# Nanobody mutations against a YchJ-like protein from Endozoicomonas

The target was a YchJ-like middle NTF2-like domain-containing protein from Endozoicomonas, possibly just one domain of it. The site spanned its N-terminal loop and neighboring helices, strands and loops.

Target sequence: MPEKTECPCGSGEEYASCCGQYHSGQAAPTAEALMRSRFSAYYLKNTDYLIATTWTRQIDGIDKAGIHKRADTTQWTRLDIVSTEAGTPSDTKGKVEFKAWFLNPATGQEEAHHERSDFIKEQGQWYFIYPDVPAKLPGRNDPCLCGSGKKYKKCCG

Starting nanobody (VHH) sequence: QVQLQESGGGSVQAGGSLKLSCAASGRTSSILLMGWFRQAPGQDREFVATILLTGTPAYADSVKGRFTISRDNAKNTGYLQMNSLKPEDTAVYYCAAKGPGRYGSPEGQWYWGQGTQVTVSS

A model of the two together, with the target as the first chain:
Amino acid sequence: MPEKTECPCGSGEEYASCCGQYHSGQAAPTAEALMRSRFSAYYLKNTDYLIATTWTRQIDGIDKAGIHKRADTTQWTRLDIVSTEAGTPSDTKGKVEFKAWFLNPATGQEEAHHERSDFIKEQGQWYFIYPDVPAKLPGRNDPCLCGSGKKYKKCCG
Amino acid sequence: QVQLQESGGGSVQAGGSLKLSCAASGRTSSILLMGWFRQAPGQDREFVATILLTGTPAYADSVKGRFTISRDNAKNTGYLQMNSLKPEDTAVYYCAAKGPGRYGSPEGQWYWGQGTQVTVSS
Repeated sequence: MPEKTECPCGSGEEYASCCGQYHSGQAAPTAEALMRSRFSAYYLKNTDYLIATTWTRQIDGIDKAGIHKRADTTQWTRLDIVSTEAGTPSDTKGKVEFKAWFLNPATGQEEAHHERSDFIKEQGQWYFIYPDVPAKLPGRNDPCLCGSGKKYKKCCG
Repeated sequence: QVQLQESGGGSVQAGGSLKLSCAASGRTSSILLMGWFRQAPGQDREFVATILLTGTPAYADSVKGRFTISRDNAKNTGYLQMNSLKPEDTAVYYCAAKGPGRYGSPEGQWYWGQGTQVTVSS
């Protein structure tokens, strides 16, 4: 990235002081910040970031090749954040409604990918949740799904 | 405020080549996407090619394999190499550029050049 390039996420800030912080290792403080940083990652072909910010229970089920192809081929034009529900620094869950716009080369028109997506914070880090990807069940010694803090085998397993 | 100036248009025989250039000036730090659209008489403006700041291109089906888009970010200049030109490529070619949308803006801003004529004779 040229040093003074505006952030692709549309915040009005320079990339380095906006999404670039999160791409360099700072935890996104909100679900919205994570969503903006993931859009910028698609724009910049930073697919490692996209995979790393996917909910940990879905990593083995996501279409990683599809993520790479989308980043490699899509002509992203802008991101609109339509609304948020929770997802603040004090929350552990959040929703972000957004429109990710792109130029469709078959029609020559801008089109929006419009979603209302779920986010979860685990161990101080926000993650994106794919709606149609099954979550891996915990291993026997992993924390239980119910949030009890007990190992899965000793709780709901 | 971004200004776009096209150059490199002209007349060529079918099968020939031309290279268009688009020099951007002004607030160029806001340019994330550059591209080319064209308009033939009596027709709507149609997409030709775009390229992201990262170099990722896209092309209309009608020009794939014949046209190559590129950009030099240090010079804030985009290029369209047009090979194997056909009479149906005859049009005014417009450079276009787009930045990210601004907070509170329903649409991102597109900037347009004045256009450069390309004429392909049979």

Numbering runs sequentially along each chain, with no antibody scheme. All structures and binding effects here came from computation rather than measurement. Each step mutated the best design so far, the incumbent, and was compared with it.

## CDR1 and CDR2 beside target Tyr43

Step 1 was T54M in CDR2, where the threonine had rested against target Tyr43 and Leu44. Relative to the incumbent, it made the predicted interaction weaker. Methionine kept only the Leu44 contact, and binder Tyr103 lost a backbone hydrogen bond to target Gly10. A long, flexible side chain may have suited this spot less than a compact one.

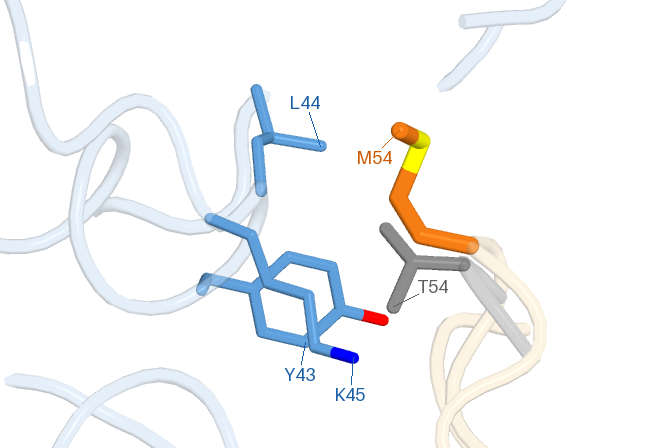
T54M beside target Tyr43, Leu44 and Lys45, with the old side chain gray, the new one orange and target residues blue. Dashes in these pictures mark polar contacts in a single prediction; a bond that most other predictions lack is treated as absent in the text.

Step 2 was S29Y+L32I+L33S in CDR1. Binder Ser29 had shared a backbone hydrogen bond with target Glu6, Leu32 had contacted target Pro8 and Tyr43, and Leu33 had grazed target Tyr43, Gln75 and Thr77. Owing to these mutations, the modelled complex weakened sharply. No reliable pose emerged, and no single mutation could be blamed.

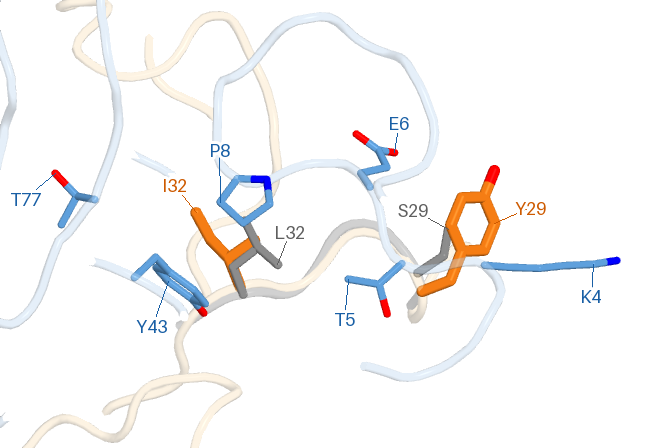
L32I and S29Y overlaid on the earlier pose, near target Glu6, Pro8 and Tyr43.

## The arginines at target Glu6

Step 3 was R102H in CDR3, where the arginine had formed a salt bridge with target Glu6. With this mutation, predicted affinity climbed, and the variant became the incumbent. Histidine settled against target Gly12, while binder Tyr103 lost its backbone bond to target Gly10. Binder Arg27 already paired with Glu6, so a second arginine may have been redundant.

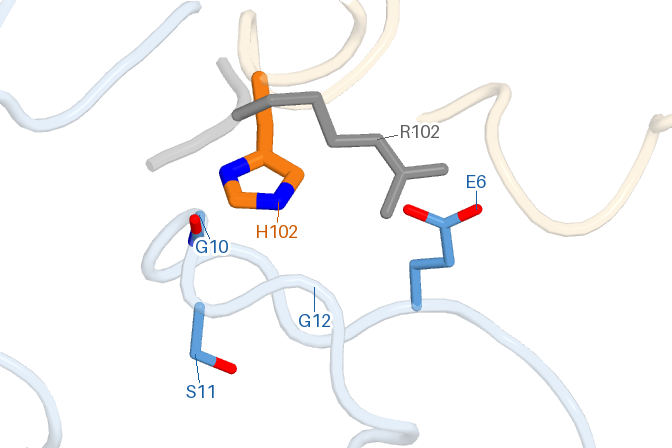
R102H near target Glu6, Gly10, Ser11 and Gly12.

Step 4 was R27G in CDR1, at the other arginine that had paired with target Glu6. In this variant, predicted recognition was far poorer than in the incumbent. Glycine made no lasting contact, and binder Ser29 lost its backbone bond to Glu6. The salt bridge probably held CDR1 against the target's N-terminal loop, and glycine's flexibility may have added to the cost.

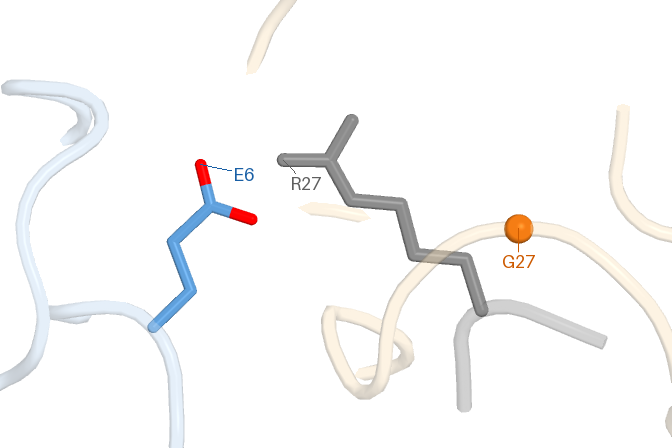
R27G beside target Glu6.

## CDR2, from the target's N-terminus to Gln75

Step 5 was L53D. The binder's leucine had nestled among target Met1, Pro2, Thr5 and Tyr43, with a backbone hydrogen bond to Tyr43. Calculations indicated that the mutation strongly disfavored complex formation. No trustworthy pose remained, plausibly because burying a carboxylate in this largely nonpolar patch meant stripping its water without compensation.

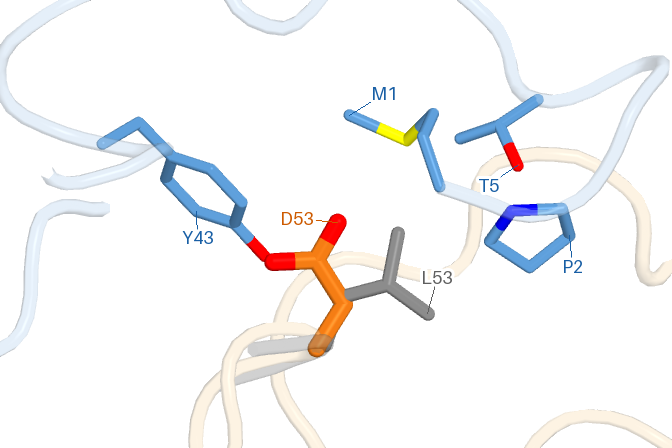
L53D overlaid on the earlier pose, among target Met1, Pro2, Thr5 and Tyr43.

Step 6 was T50H. The binder's threonine had hydrogen-bonded to target Gln75 and leaned on target Leu103. The mutation seemed to hurt predicted binding badly. The binder could not be placed with confidence, suggesting that an imidazole ring was too bulky here.

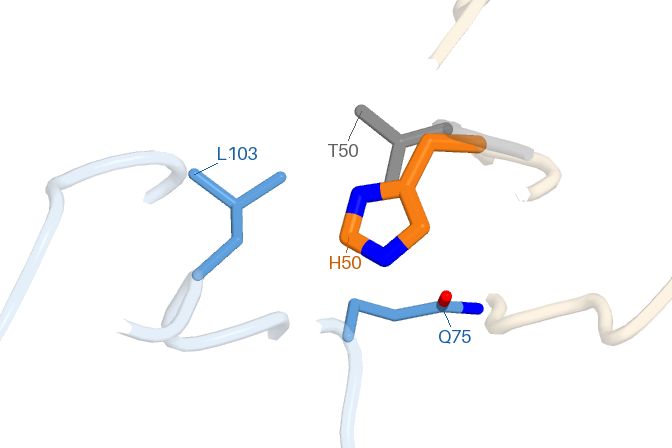
T50H beside target Gln75 and Leu103.

Step 7 was T54D, again at the binder threonine lying against target Tyr43 and Leu44. Compared with the incumbent, the computed interaction was much weaker, with no dependable pose. Although target Lys45 was nearby, the hydrophobic neighbors probably made a charge costly. Together with T54M, this pointed to a compact, uncharged residue.

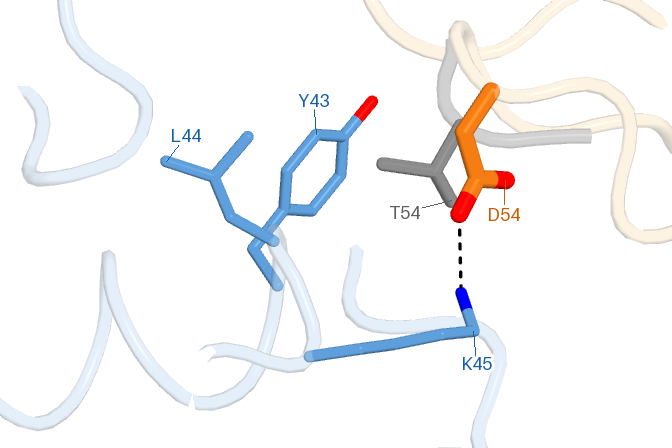
T54D near target Tyr43, Leu44 and Lys45.

Step 8 was T56F. The binder's threonine had hydrogen-bonded to target Lys45, touched Thr73 and made a backbone bond to Gln75. As a result of the mutation, the modelled complex weakened. Phenylalanine spread over target Lys45 and Asp72 through Gln75, keeping the backbone bond but losing the hydrogen bond to Lys45. Wider contact on this polar surface apparently could not replace a hydroxyl.

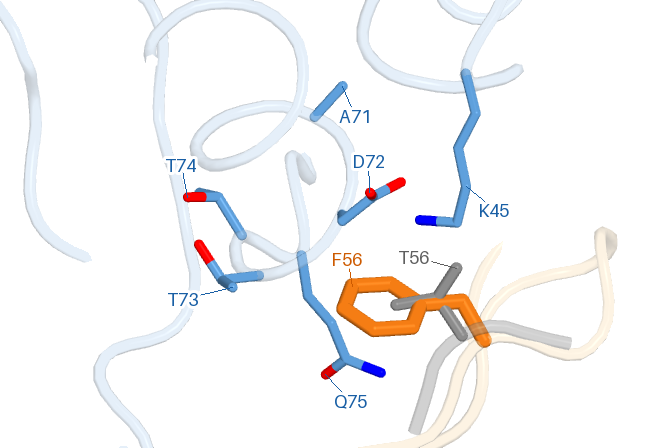
T56F beside target Lys45 and the stretch from Ala71 to Gln75.

## Around the target's strands

Step 9 was P100A in CDR3, where the proline had only brushed target Glu6, Cys7, Pro8, Gly10 and Thr77. With alanine there, predicted affinity slipped. Alanine contacted target Pro8 and binder Lys98 gained a salt bridge to target Glu110, while binder Ala58 left target Pro105. These shifts did not clearly explain the result, though proline may have usefully stiffened the loop.

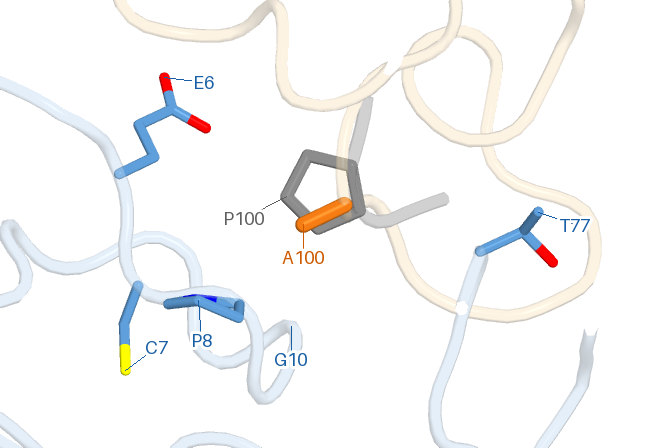
P100A near target Glu6, Cys7, Pro8, Gly10 and Thr77.

Step 10 was T50S, returning to the CDR2 threonine that had bonded to target Gln75 and touched Leu103. In this variant, predicted recognition improved, making it the new incumbent. Serine kept a hydrogen bond to Gln75 but gave up the backbone bond and the Leu103 contact, while binder Thr56 gained packing against target Lys45. Removing a methyl group may have eased a tight fit while preserving the hydroxyl.

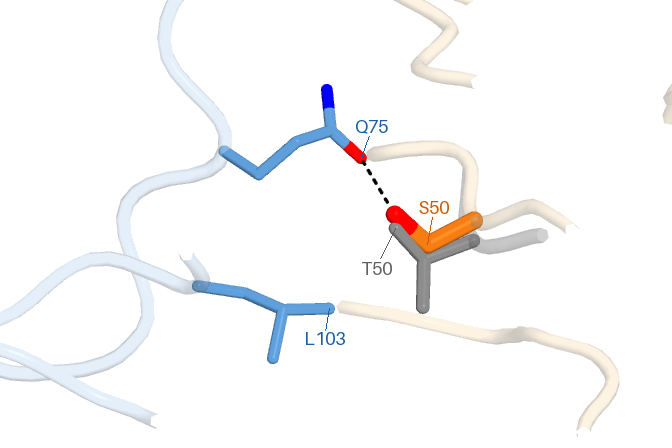
T50S beside target Gln75 and Leu103.

Step 11 was L33W in CDR1, where the leucine had lightly touched target Tyr43, Gln75, Trp76, Thr77 and Leu103. Calculations indicated that it disfavored complex formation. Tryptophan hydrogen-bonded to Gln75 and pressed against Leu103, so the contacts alone did not account for the decline. The indole may have crowded its neighbors.

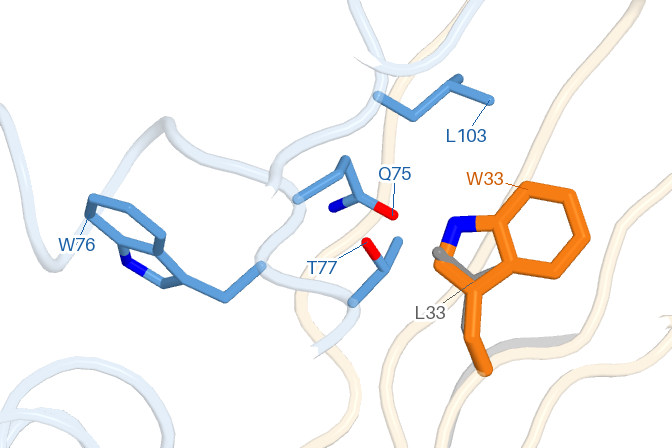
L33W near target Gln75, Trp76, Thr77 and Leu103.

Step 12 was W110N in CDR3. The binder's tryptophan had both hydrogen-bonded to and lain against target Glu110. The mutation appeared very harmful to predicted binding. Asparagine held no steady contact, and binder Thr56 and Ala58 lost their packing on target Lys45 and Pro105. Asparagine can donate hydrogen bonds too, but probably lacked the indole's reach and broad surface.

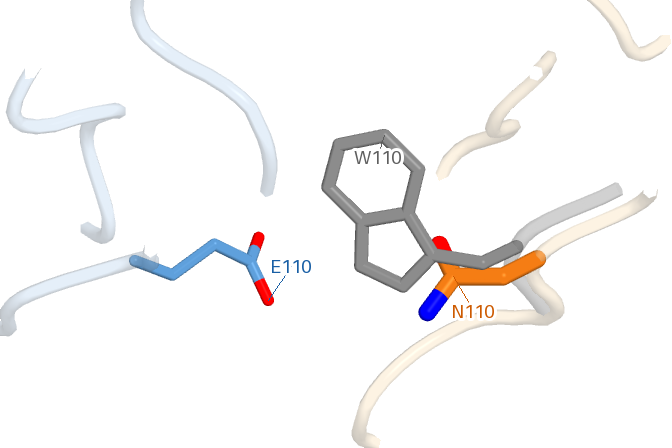
W110N beside target Glu110.

Step 13 was S50E, replacing the binder serine that had bonded to target Gln75. Relative to the incumbent, it made the predicted interaction far weaker, leaving no credible pose. Like histidine, glutamate was probably too large for this position, and it also brought a charge.

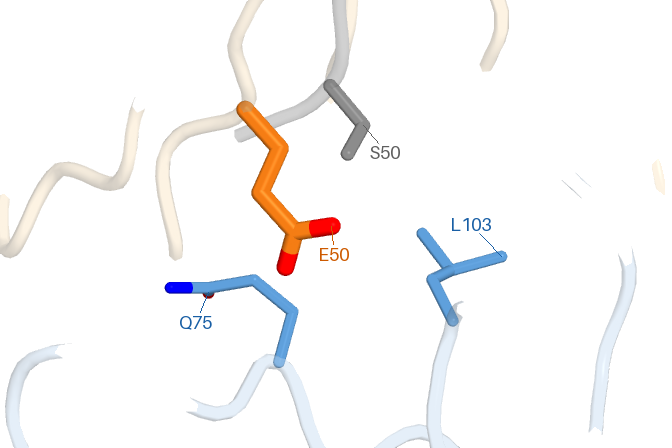
S50E beside target Gln75 and Leu103.

## CDR3 at target Arg78 and the CDR2 contacts

Step 14 was K98L+G101L+Y103S in CDR3. Binder Lys98 had touched target Thr77 and formed a salt bridge with Glu110, close to the like-charged Arg78. Binder Gly101 had skimmed target Gly10 and Arg78, and binder Tyr103 had skimmed target Ser11 and Arg36. Owing to these mutations, the modelled complex weakened greatly, with no convincing pose. Losing the charge or distorting the loop could have contributed, but the effects were inseparable.

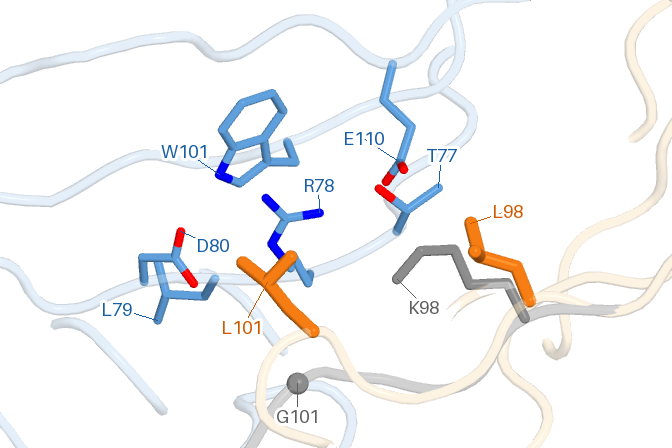
G101L and K98L overlaid on the earlier pose, near target Thr77, Arg78 and Glu110.

Step 15 was S29Y+L53I+E107G. Binder Ser29 had made its backbone bond to target Glu6, Leu53 had filled the patch by target Tyr43, and Glu107 had contacted target Arg78, including a backbone bond. With all three in place, predicted affinity fell. Tyrosine kept the Glu6 bond and added packing on target Lys4 and Glu6. Isoleucine lost target Met1 and the backbone bond to Tyr43, and glycine scarcely reached Arg78. Those losses may have outweighed the gains, though no mutation was isolated.

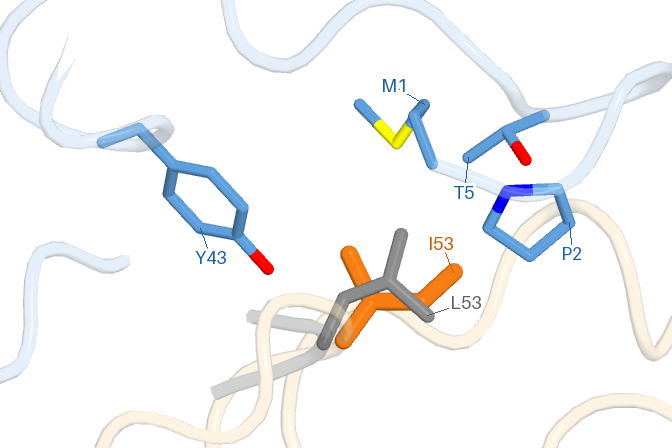
L53I among target Met1, Pro2, Thr5 and Tyr43.

Step 16 was L53H, at the binder leucine touching target Met1, Pro2, Thr5 and Tyr43. In this variant, predicted recognition was much poorer than in the incumbent. Histidine retained Pro2 and Tyr43, backbone bond included, but lost Met1 and Thr5. As with aspartate, a more polar side chain seemed a poor substitute for leucine.

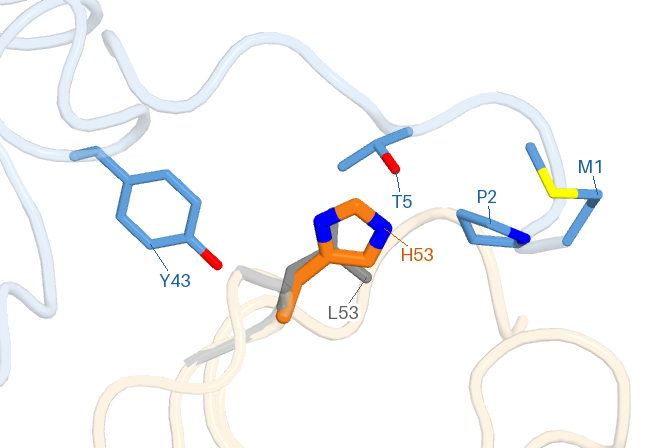
L53H among target Met1, Pro2, Thr5 and Tyr43.

Step 17 was L52I+Y59I+E107T. Binder Leu52 had spanned target Tyr43 and Gln75, Tyr59 had grazed target Pro105, and Glu107 had engaged target Arg78. Calculations indicated that the combination heavily disfavored complex formation. Ile52 kept only Tyr43, Ile59 had no stable contact, and Thr107 lost the bond to Arg78. Binder Leu53 and Thr54 also shed contacts, suggesting that CDR2 had loosened, though the responsible mutation was unclear.

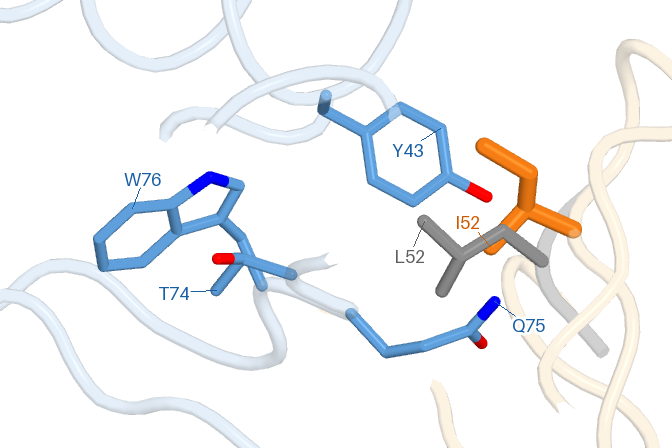
L52I near target Tyr43, Thr74, Gln75 and Trp76.

Step 18 was P57A+K98R+Q109S. Binder Pro57 had brushed target Gln75, Lys98 had touched target Thr77 and paired with Glu110, and Gln109 had lacked a lasting contact. The combination seemed to help predicted binding and became the incumbent. Arg98 kept the salt bridge and packed against Thr77 and target Arg78, despite their shared charge. Ala57 and Ser109 contributed little or no contact. Guanidinium groups can stack, which offered one explanation, but K98R was never tested alone.

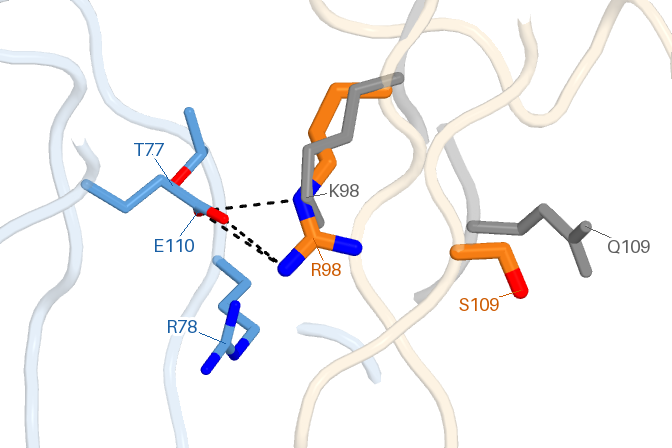
K98R and Q109S near target Thr77, Arg78 and Glu110.

## What this target wants from a binder

The best design carried T50S+P57A+K98R+R102H+Q109S. Its predicted binding was far better than the starting nanobody's, and its interface was modelled with confidence.

Final sequence: QVQLQESGGGSVQAGGSLKLSCAASGRTSSILLMGWFRQAPGQDREFVASILLTGTAAYADSVKGRFTISRDNAKNTGYLQMNSLKPEDTAVYYCAARGPGHYGSPEGSWYWGQGTQVTVSS

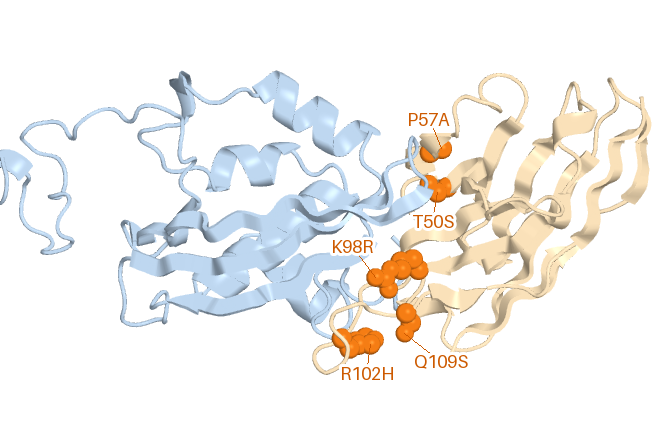
The final complex, with the target pale blue, the binder pale orange and side chains differing from the start as orange spheres.

The predictions favored an arginine at binder position 27 for target Glu6, with histidine preferred to a second arginine at 102. Around target Tyr43, they favored leucine at 53 and a compact, uncharged residue at 54. Binder Leu32 and Leu52 also covered this patch, though neither was mutated alone.

Near target Gln75 and Lys45, small hydroxyl side chains did best: serine at binder position 50 and threonine at 56. Target Glu110 was served by binder Trp110 and a positive residue at 98. Binder Phe47, never mutated, lay against target Leu103, Pro105 and Gly108, and binder Glu107 held a backbone bond to target Arg78.

The predictions argued against acidic residues at binder positions 50, 53 and 54, bulky rings at 33, 50 and 56, and giving up Arg27, Pro100 or Trp110. Added contact did not reliably improve predicted binding, and side chains matching the local space and polarity generally fared better.